# Nanobody design review: a GYD domain superfamily protein

The target is a GYD domain superfamily protein from an unclassified member of the Chloroflexota; the sequence shown may be one domain of it.

Target sequence: MAIYILLGTLTDEGAENLRVNPDWIGELNRDLEVMGVKMLSQYAVLGPYDIVSLIEAPDNKSVIRVSTELTLRGSLKITTLPAMPIEEYLATLR

Starting nanobody: EVQLVESGGGLVQAGGSLRLSCAASGFTVSTYSMYWYRQAPGKEREWVAAILTDGFINYADSVKGRFTISRDNSKNTVYLQMNSLKPEDTAVYYCNVKGLRGGRRSLNYWGQGTQVTVSS

Structure prediction before any mutation:
Amino acid sequence: MAIYILLGTLTDEGAENLRVNPDWIGELNRDLEVMGVKMLSQYAVLGPYDIVSLIEAPDNKSVIRVSTELTLRGSLKITTLPAMPIEEYLATLR
Amino acid sequence: EVQLVESGGGLVQAGGSLRLSCAASGFTVSTYSMYWYRQAPGKEREWVAAILTDGFINYADSVKGRFTISRDNSKNTVYLQMNSLKPEDTAVYYCNVKGLRGGRRSLNYWGQGTQVTVSS
Repeated sequence: MAIYILLGTLTDEGAENLRVNPDWIGELNRDLEVMGVKMLSQYAVLGPYDIVSLIEAPDNKSVIRVSTELTLRGSLKITTLPAMPIEEYLATLR
Repeated sequence: EVQLVESGGGLVQAGGSLRLSCAASGFTVSTYSMYWYRQAPGKEREWVAAILTDGFINYADSVKGRFTISRDNSKNTVYLQMNSLKPEDTAVYYCNVKGLRGGRRSLNYWGQGTQVTVSS
């Protein structure tokens, strides 16, 4: 299992979906878990992105699957950052 | 016109088996992720199984090892093989597709459901 940060931007359709159905984010998050990833935390943010999600996934293929499904649905555009906990990174320097 | 028609439900004794079918029209099942959900009386609808476009398959913990999802692209149909059925599996079972473009927005489509009743 590895950590990924999903930097999400709402499309016009995604923003409309939230206005009409605020529970839509929860529905999407449950669908991501169906796709084999675990949501660790999620934030609404200000700036060039709208939603930042921290997930745990077994491999790149699982994250590509999520990205492909989100593209198909047209609600979010995702920039993906493979990540590790800062303490793990610091350990590689010792 | 997008349609999902479930069939194959019925009454079965605990320990028995049923195979549900979801016949799709208006789209190609192999190009979209397909889902099974169920809803028992007085309960919220819950996810059961999924088969994704890349062939990834997943199940709810409550049905793992007993249920098998599959699709037959030549018949444009998704199946749910249900083995070792328990009274707790009693519910209306629904087929679902997500992300289909219906006019201006992507849409969830649901079938009408098929009743499964497991007697003890």

The structures and binding effects described here were all computed; none was measured in a laboratory.

## L52F, F56Y and R101E

Two changes fell in CDR2 and one in CDR3. In the starting design, L52 packed on target M35 and R65, F56 lay over target M35, G36 and R65, and R101 formed a salt bridge with target E13.

The variant was superior by the score and became the working design. F52 reached target V34 and E69 as well as M35 and R65, while Y56 kept the contacts of F56. E101 had no steady contact, so the E13 salt bridge was lost. The larger aromatic side chain at 52 probably helped by covering more of the surface.

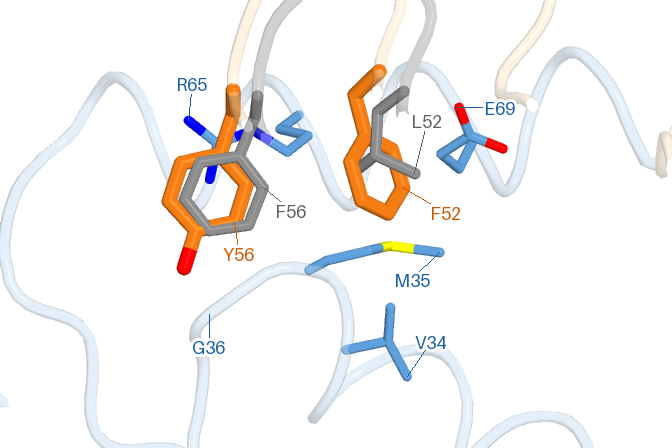
L52F and F56Y beside target V34, M35, G36, R65 and E69. Here and below, any dashes link polar atoms that lie close in one sampled model; the discussion ignores those that don't recur across predictions.

## Y56D, N58K and R105L

In CDR2, Y56 packed on target M35, G36 and R65, and the N58 side chain hydrogen-bonded to the backbone of target V34. In CDR3, R105 made only slight contact with target N17.

The predicted effect was strongly negative, and the working design stayed as it was. The model gave no dependable pose, so new contacts cannot be read. One likely factor is that aspartate gave up the aromatic ring that had covered M35, though the three changes cannot be separated.

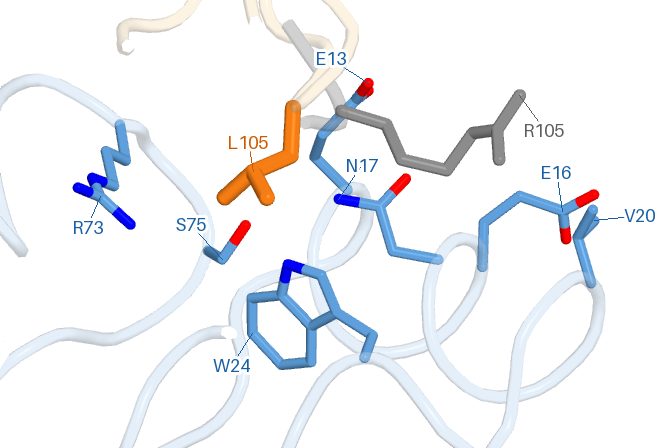
R105L near target E13, E16, N17, V20, W24, R73 and S75.

## G99A, L100R and E101F

All three changes were in CDR3. G99 lightly touched target L72 and R73, while L100 and E101 had no steady contact.

This variant was a better predicted binder and became the working design. R100 packed on target E13 and formed a salt bridge with it, and its backbone hydrogen-bonded to the backbone of L72. A99 still made only light contact, and F101 made none that lasted. Elsewhere, binder Y35 gained a hydrogen bond to target E69, while F52 no longer packed on E69. The new pairing of opposite charges at R100 and E13 is the likeliest contributor.

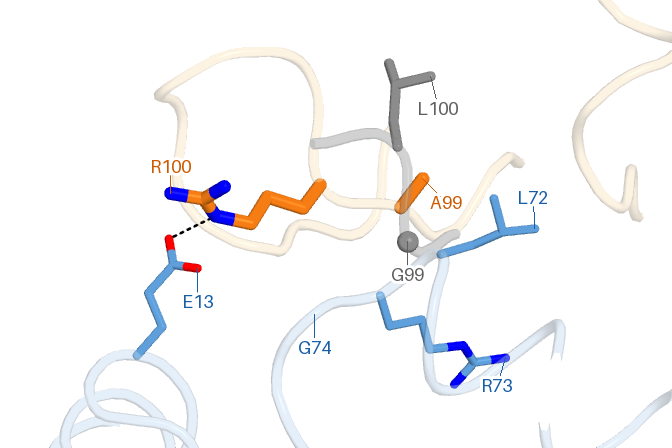
G99A and L100R near target E13, L72, R73 and G74, with the old binder laid onto the new pose.

## F52W, R100D and R105W

F52 in CDR2 packed on target V34, M35 and R65. In CDR3, R100 held its salt bridge with target E13 and its backbone bond to L72, and R105 now packed on target E16 and formed a salt bridge with it.

The variant was inferior by the score, and the working design was kept. W52 retained the contacts of F52. D100 kept the backbone bond but sat near E13, which carries the same charge, and W105 packed on E16 and V20 without a salt bridge. The electrostatic losses at 100 and 105 probably outweighed the added packing.

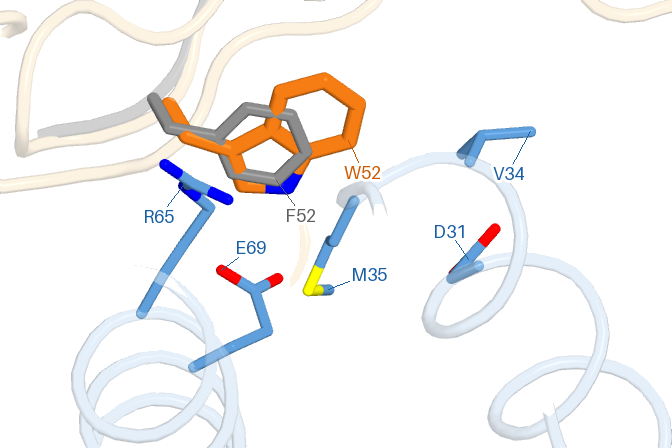
F52W with target D31, V34, M35, R65 and E69.

## A99H, R105S and S106G

These were neighboring CDR3 changes. A99 lightly touched target L72 and R73, R105 paired with target E16, and S106 made slight contact with target E13.

The modelled interaction became weaker, so the working design did not change. H99 found no steady contact, S105 packed on target G74, and G106 lay loosely near N17, W24, R73 and S75. Y35 lost its hydrogen bond to E69, and R100 lost its backbone bond to L72. Serine is too short and uncharged to replace arginine's pairing with E16, which may explain part of the drop.

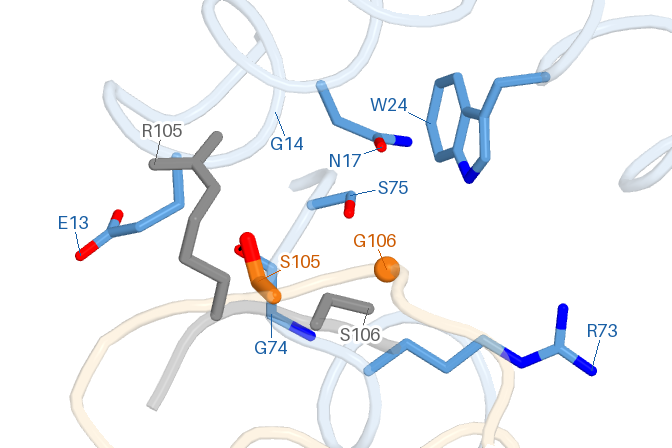
R105S and S106G near target E13, G14, N17, W24, R73, G74 and S75.

## F52K, K98L and R104Y

F52 packed on target V34, M35 and R65. K98, in CDR3, formed salt bridges with target E27 and D31 and packed on D31 and R73, although R73 has the same charge. R104 only grazed target E13.

This was a far poorer predicted binder, and the working design stood. No reliable pose emerged. Leucine cannot supply the positive charge that lysine offered to E27 and D31, a plausible reason for some of the damage; F52K and R104Y may also have contributed.

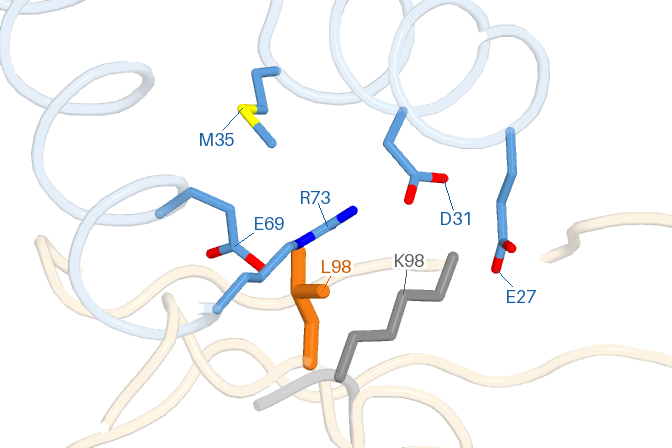
K98L with target E27, D31, M35, E69 and R73, the variant laid onto the earlier design's pose.

## D54Q, Y56W and K98Y

In CDR2, D54 packed on target K61 and R65 and formed a salt bridge with R65, while Y56 packed on M35, G36 and R65. K98 still paired with target E27 and D31.

The score fell steeply, and the working design was retained. The model could not place this variant with confidence. Q54 and Y98 both replaced charged side chains with neutral ones, so lost salt bridges are a reasonable suspicion. The role of W56 remains unclear.

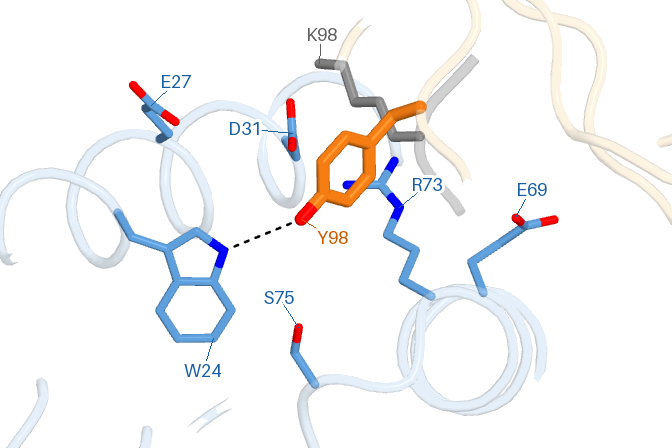
K98Y near target W24, E27, D31, E69, R73 and S75.

## N58Q, K98N and R100Y

N58 bonded to the backbone of target V34, K98 to the acidic E27 and D31, and R100 to E13, with a further backbone bond to L72.

The predicted effect was again strongly negative, leaving the working design in place. There was no trustworthy pose to interpret. N98 and Y100 both removed positive charge that had faced acidic target residues, which probably hurt. Even the conservative N58Q cannot be cleared, because it was not tried alone.

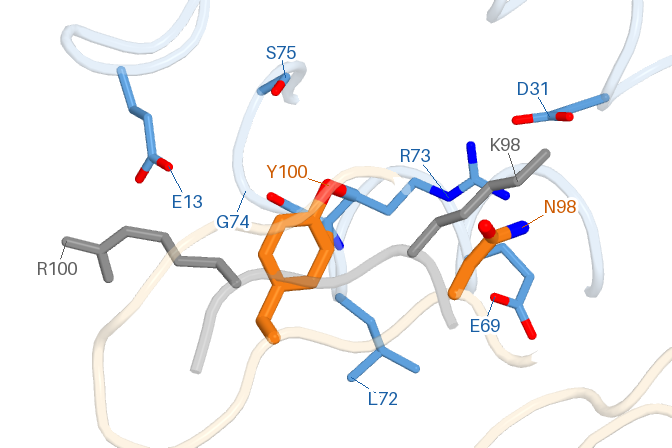
K98N and R100Y near target E13, D31, E69, L72, R73, G74 and S75.

## Y35R, R104G and L107D

Y35, in CDR1, hydrogen-bonded to target E69 and R73. In CDR3, R104 only grazed target E13, and L107 had no steady contact.

The variant was superior by the score and became the working design. R35 formed salt bridges with target D31 and E69. D107 formed one with R73, packed on it, and hydrogen-bonded to W24 and S75. G104 made no lasting contact. Elsewhere, F52 packed on E69 again, A99 packed on L72, and the R100 side chain bonded to the backbone of R73. In exchange, K98 lost its salt bridge with D31 and R100 its salt bridge with E13. Opposite charges at 35 and 107 fit the gain, though neither change was isolated.

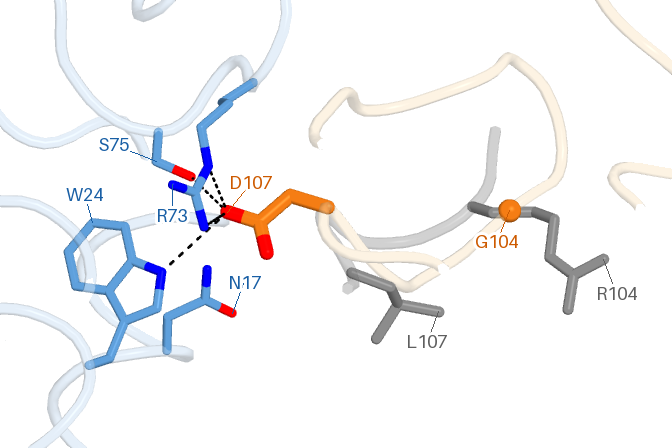
R104G and L107D near target N17, W24, R73 and S75.

## Y32W, R100N and D107E

Y32, in CDR1, packed on target L72. R100 packed on E13 and R73, and hydrogen-bonded to S75 and to the backbones of L72 and R73. D107 held its contacts with W24, R73 and S75.

This variant was far inferior by the score, and the working design stayed. The pose shifted. W32 and E107 had no steady contact, while N100 bonded to E69 and packed on L72. R35 lost its salt bridge with E69 and came near like-charged R73. S33 and F52 also lost contact with E69, although N58 gained a bond to the backbone of E33. Glutamate keeps aspartate's charge but is longer, so its poorer fit at 107 may have contributed.

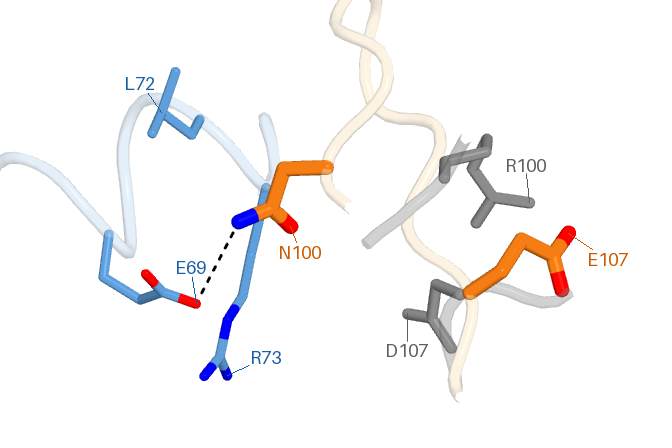
R100N and D107E near target E69, L72 and R73, with the old binder laid onto the new pose.

## S33N, T53A and A99G

S33, in CDR1, hydrogen-bonded to target E69. T53, in CDR2, lightly touched T68, and A99 packed on L72.

The modelled interaction became much weaker, and the working design remained. N33 kept the bond to E69, while A53 and G99 had no steady contact. Y32 lost its packing on L72, F52 on E69 and D54 on K61. K98 and R100 regained salt bridges with D31 and E13, but R35 came near R73. These mixed contacts do not explain so large a drop.

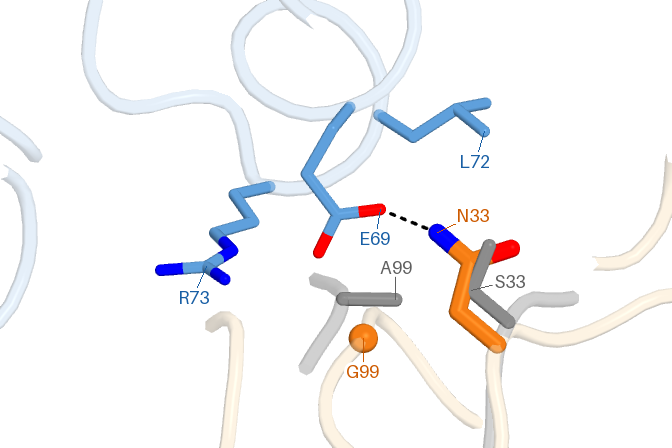
S33N and A99G near target E69, L72 and R73.

## S33I, Y56P and N58F

S33 bonded to target E69, Y56 packed on M35, G36 and R65, and N58 bonded to the backbone of V34.

The variant was a far poorer predicted binder and was not carried forward. It had no dependable pose. Neither isoleucine nor phenylalanine has a polar side chain to replace the hydrogen bonds at 33 and 58, a likely part of the problem.

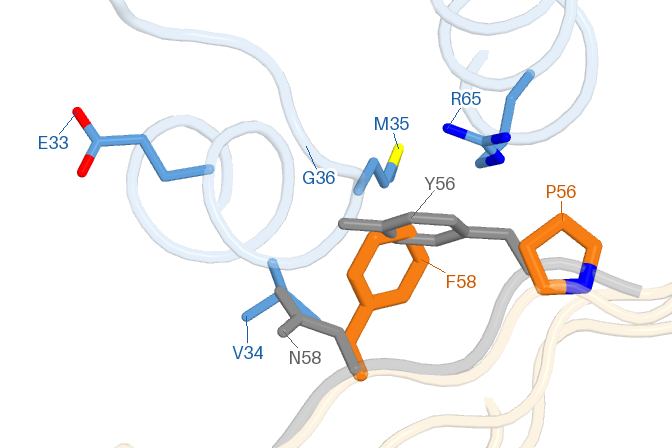
Y56P and N58F near target E33, V34, M35, G36 and R65, the variant laid onto the earlier design's pose.

## S33E, D54L and Y56K

The same CDR1 serine faced target E69. D54 packed on K61 and R65 and paired with R65, and Y56 lay over M35, G36 and R65.

The predicted effect was sharply negative, so the working design held. The pose was too uncertain to read. Charge offers a plausible reason: E33 would face acidic E69, K56 would face basic R65, and L54 could no longer pair with R65.

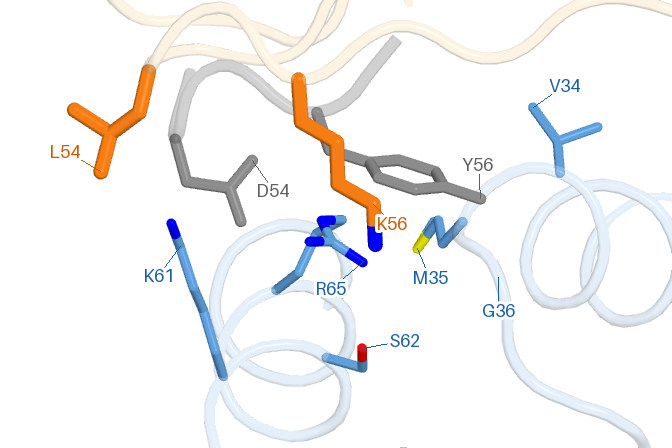
D54L and Y56K near target V34, M35, G36, K61, S62 and R65, the variant laid onto the earlier design's pose.

## Y56F, R100L and G102P

Y56 packed on target M35, G36 and R65. R100 had its polar contacts with L72, R73 and S75 and packed on E13 and R73. G102, in CDR3, had no steady contact.

By the score, this variant was greatly inferior, and the working design was unchanged. In a shifted pose, F56 still packed on M35 and R65, L100 packed only on L72, and P102 touched nothing steadily. K98 regained its salt bridge with D31, but Y32, F52 and D54 each lost packing. Leucine's inability to replace arginine's polar side-chain contacts probably mattered.

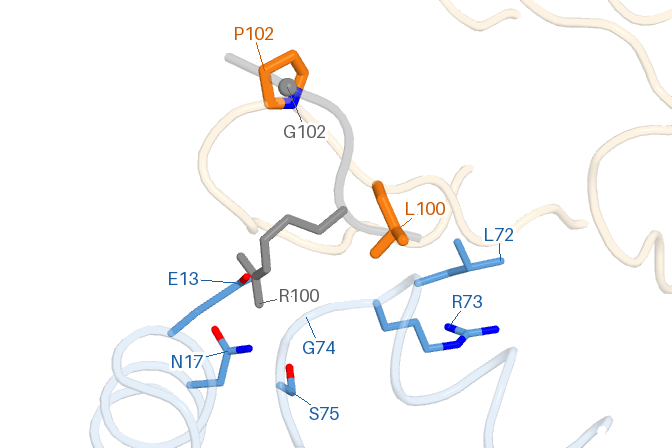
R100L and G102P near target E13, N17, L72, R73, G74 and S75.

## Y32G, D54H and Y56L

Y32 packed on target L72, D54 paired with R65 and packed on K61 and R65, and Y56 covered M35, G36 and R65.

The variant was far worse by prediction, and the working design was kept. Its placement was not reliable. Glycine and leucine removed two aromatic rings from the interface, and histidine gave up aspartate's negative charge beside K61 and R65; any of these losses could have contributed.

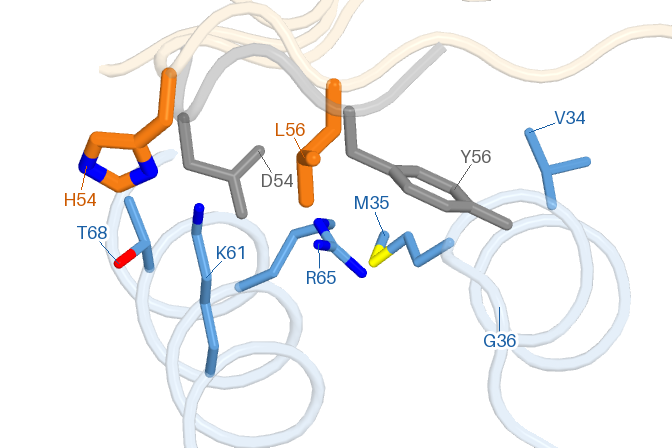
D54H and Y56L near target V34, M35, G36, K61, R65 and T68, the variant laid onto the earlier design's pose.

## R35K, R100H and D107W

R35 formed salt bridges with target D31 and E69, R100 made its polar contacts with L72, R73 and S75, and D107 engaged W24, R73 and S75.

The modelled interaction weakened greatly, leaving the working design in place. The pose moved. K35 packed on V34, H100 packed on L72 and R73 and hydrogen-bonded to R73, and W107 had no steady contact. Y32 lost L72, while S33 and F52 lost E69. Tryptophan cannot provide the negative charge that had paired with R73, which may account for some of the loss.

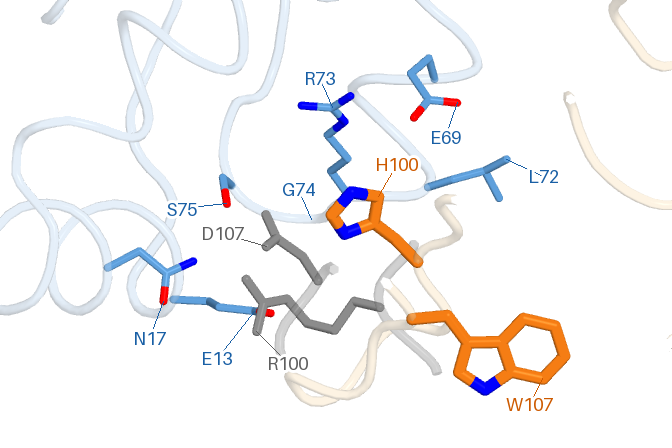
R100H and D107W near target E13, N17, E69, L72, R73, G74 and S75.

## S33K, Y56M and D107Q

S33 bonded to target E69, Y56 packed on M35, G36 and R65, and D107 held W24, R73 and S75.

This was a much poorer predicted binder, and it was not carried forward. No confident placement was available. K33 has a charge opposite to that of E69, so charge there does not explain the result. Loss of the tyrosine ring or of the aspartate's charge is a more plausible cause.

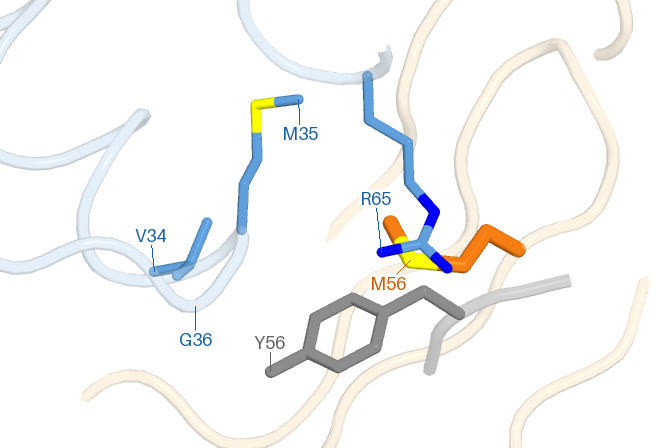
Y56M near target V34, M35, G36 and R65.

## The final design

The best design was the variant that introduced Y35R, R104G and L107D, on top of L52F, F56Y, G99A, L100R and E101F. It was far superior to the starting nanobody by the score, and its predicted interface was confident.

Final nanobody: EVQLVESGGGLVQAGGSLRLSCAASGFTVSTYSMRWYRQAPGKEREWVAAIFTDGYINYADSVKGRFTISRDNSKNTVYLQMNSLKPEDTAVYYCNVKARFGGGRSDNYWGQGTQVTVSS

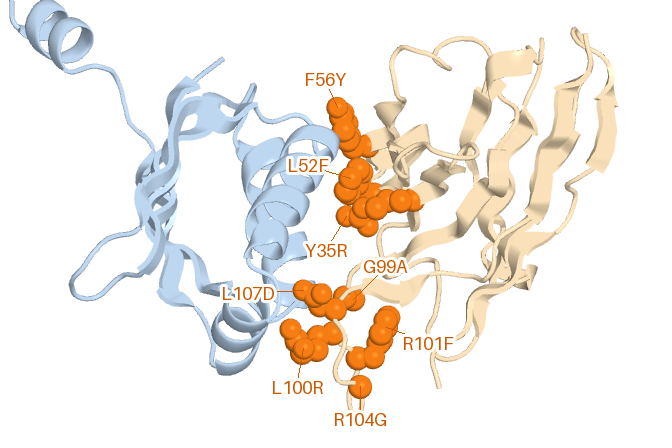
The final complex, with the target in pale blue, the binder in pale orange and side chains that differ from the start as orange spheres.

## What this target wants from a binder

The predictions favor a binder that matches the target's patches of charge. Facing acidic E27, D31 and E69, they favor lysine at 98 and arginine at 35; neutral replacements at 98 and lysine at 35 all came with large losses. Facing basic R65 and R73, they favor aspartate at 54 and 107. Even glutamate at 107 lost its contacts.

Around V34, M35 and R65, they favor aromatic side chains: phenylalanine at 52 and tyrosine at 56. Tryptophan at 52 kept the packing but came in an inferior variant, and every replacement of Y56 accompanied a large loss.

Small polar side chains suit 33, near E69, and 58, at the V34 backbone. Arginine is favored at 100, where it can reach E13, R73 and S75, and tyrosine at 32, against L72. Substitutions to avoid are acidic residues near E13 or E69, and uncharged ones where a salt bridge is in place.

These lessons remain provisional. Changes were always made in groups, so no single position has been proven responsible for a gain or a loss.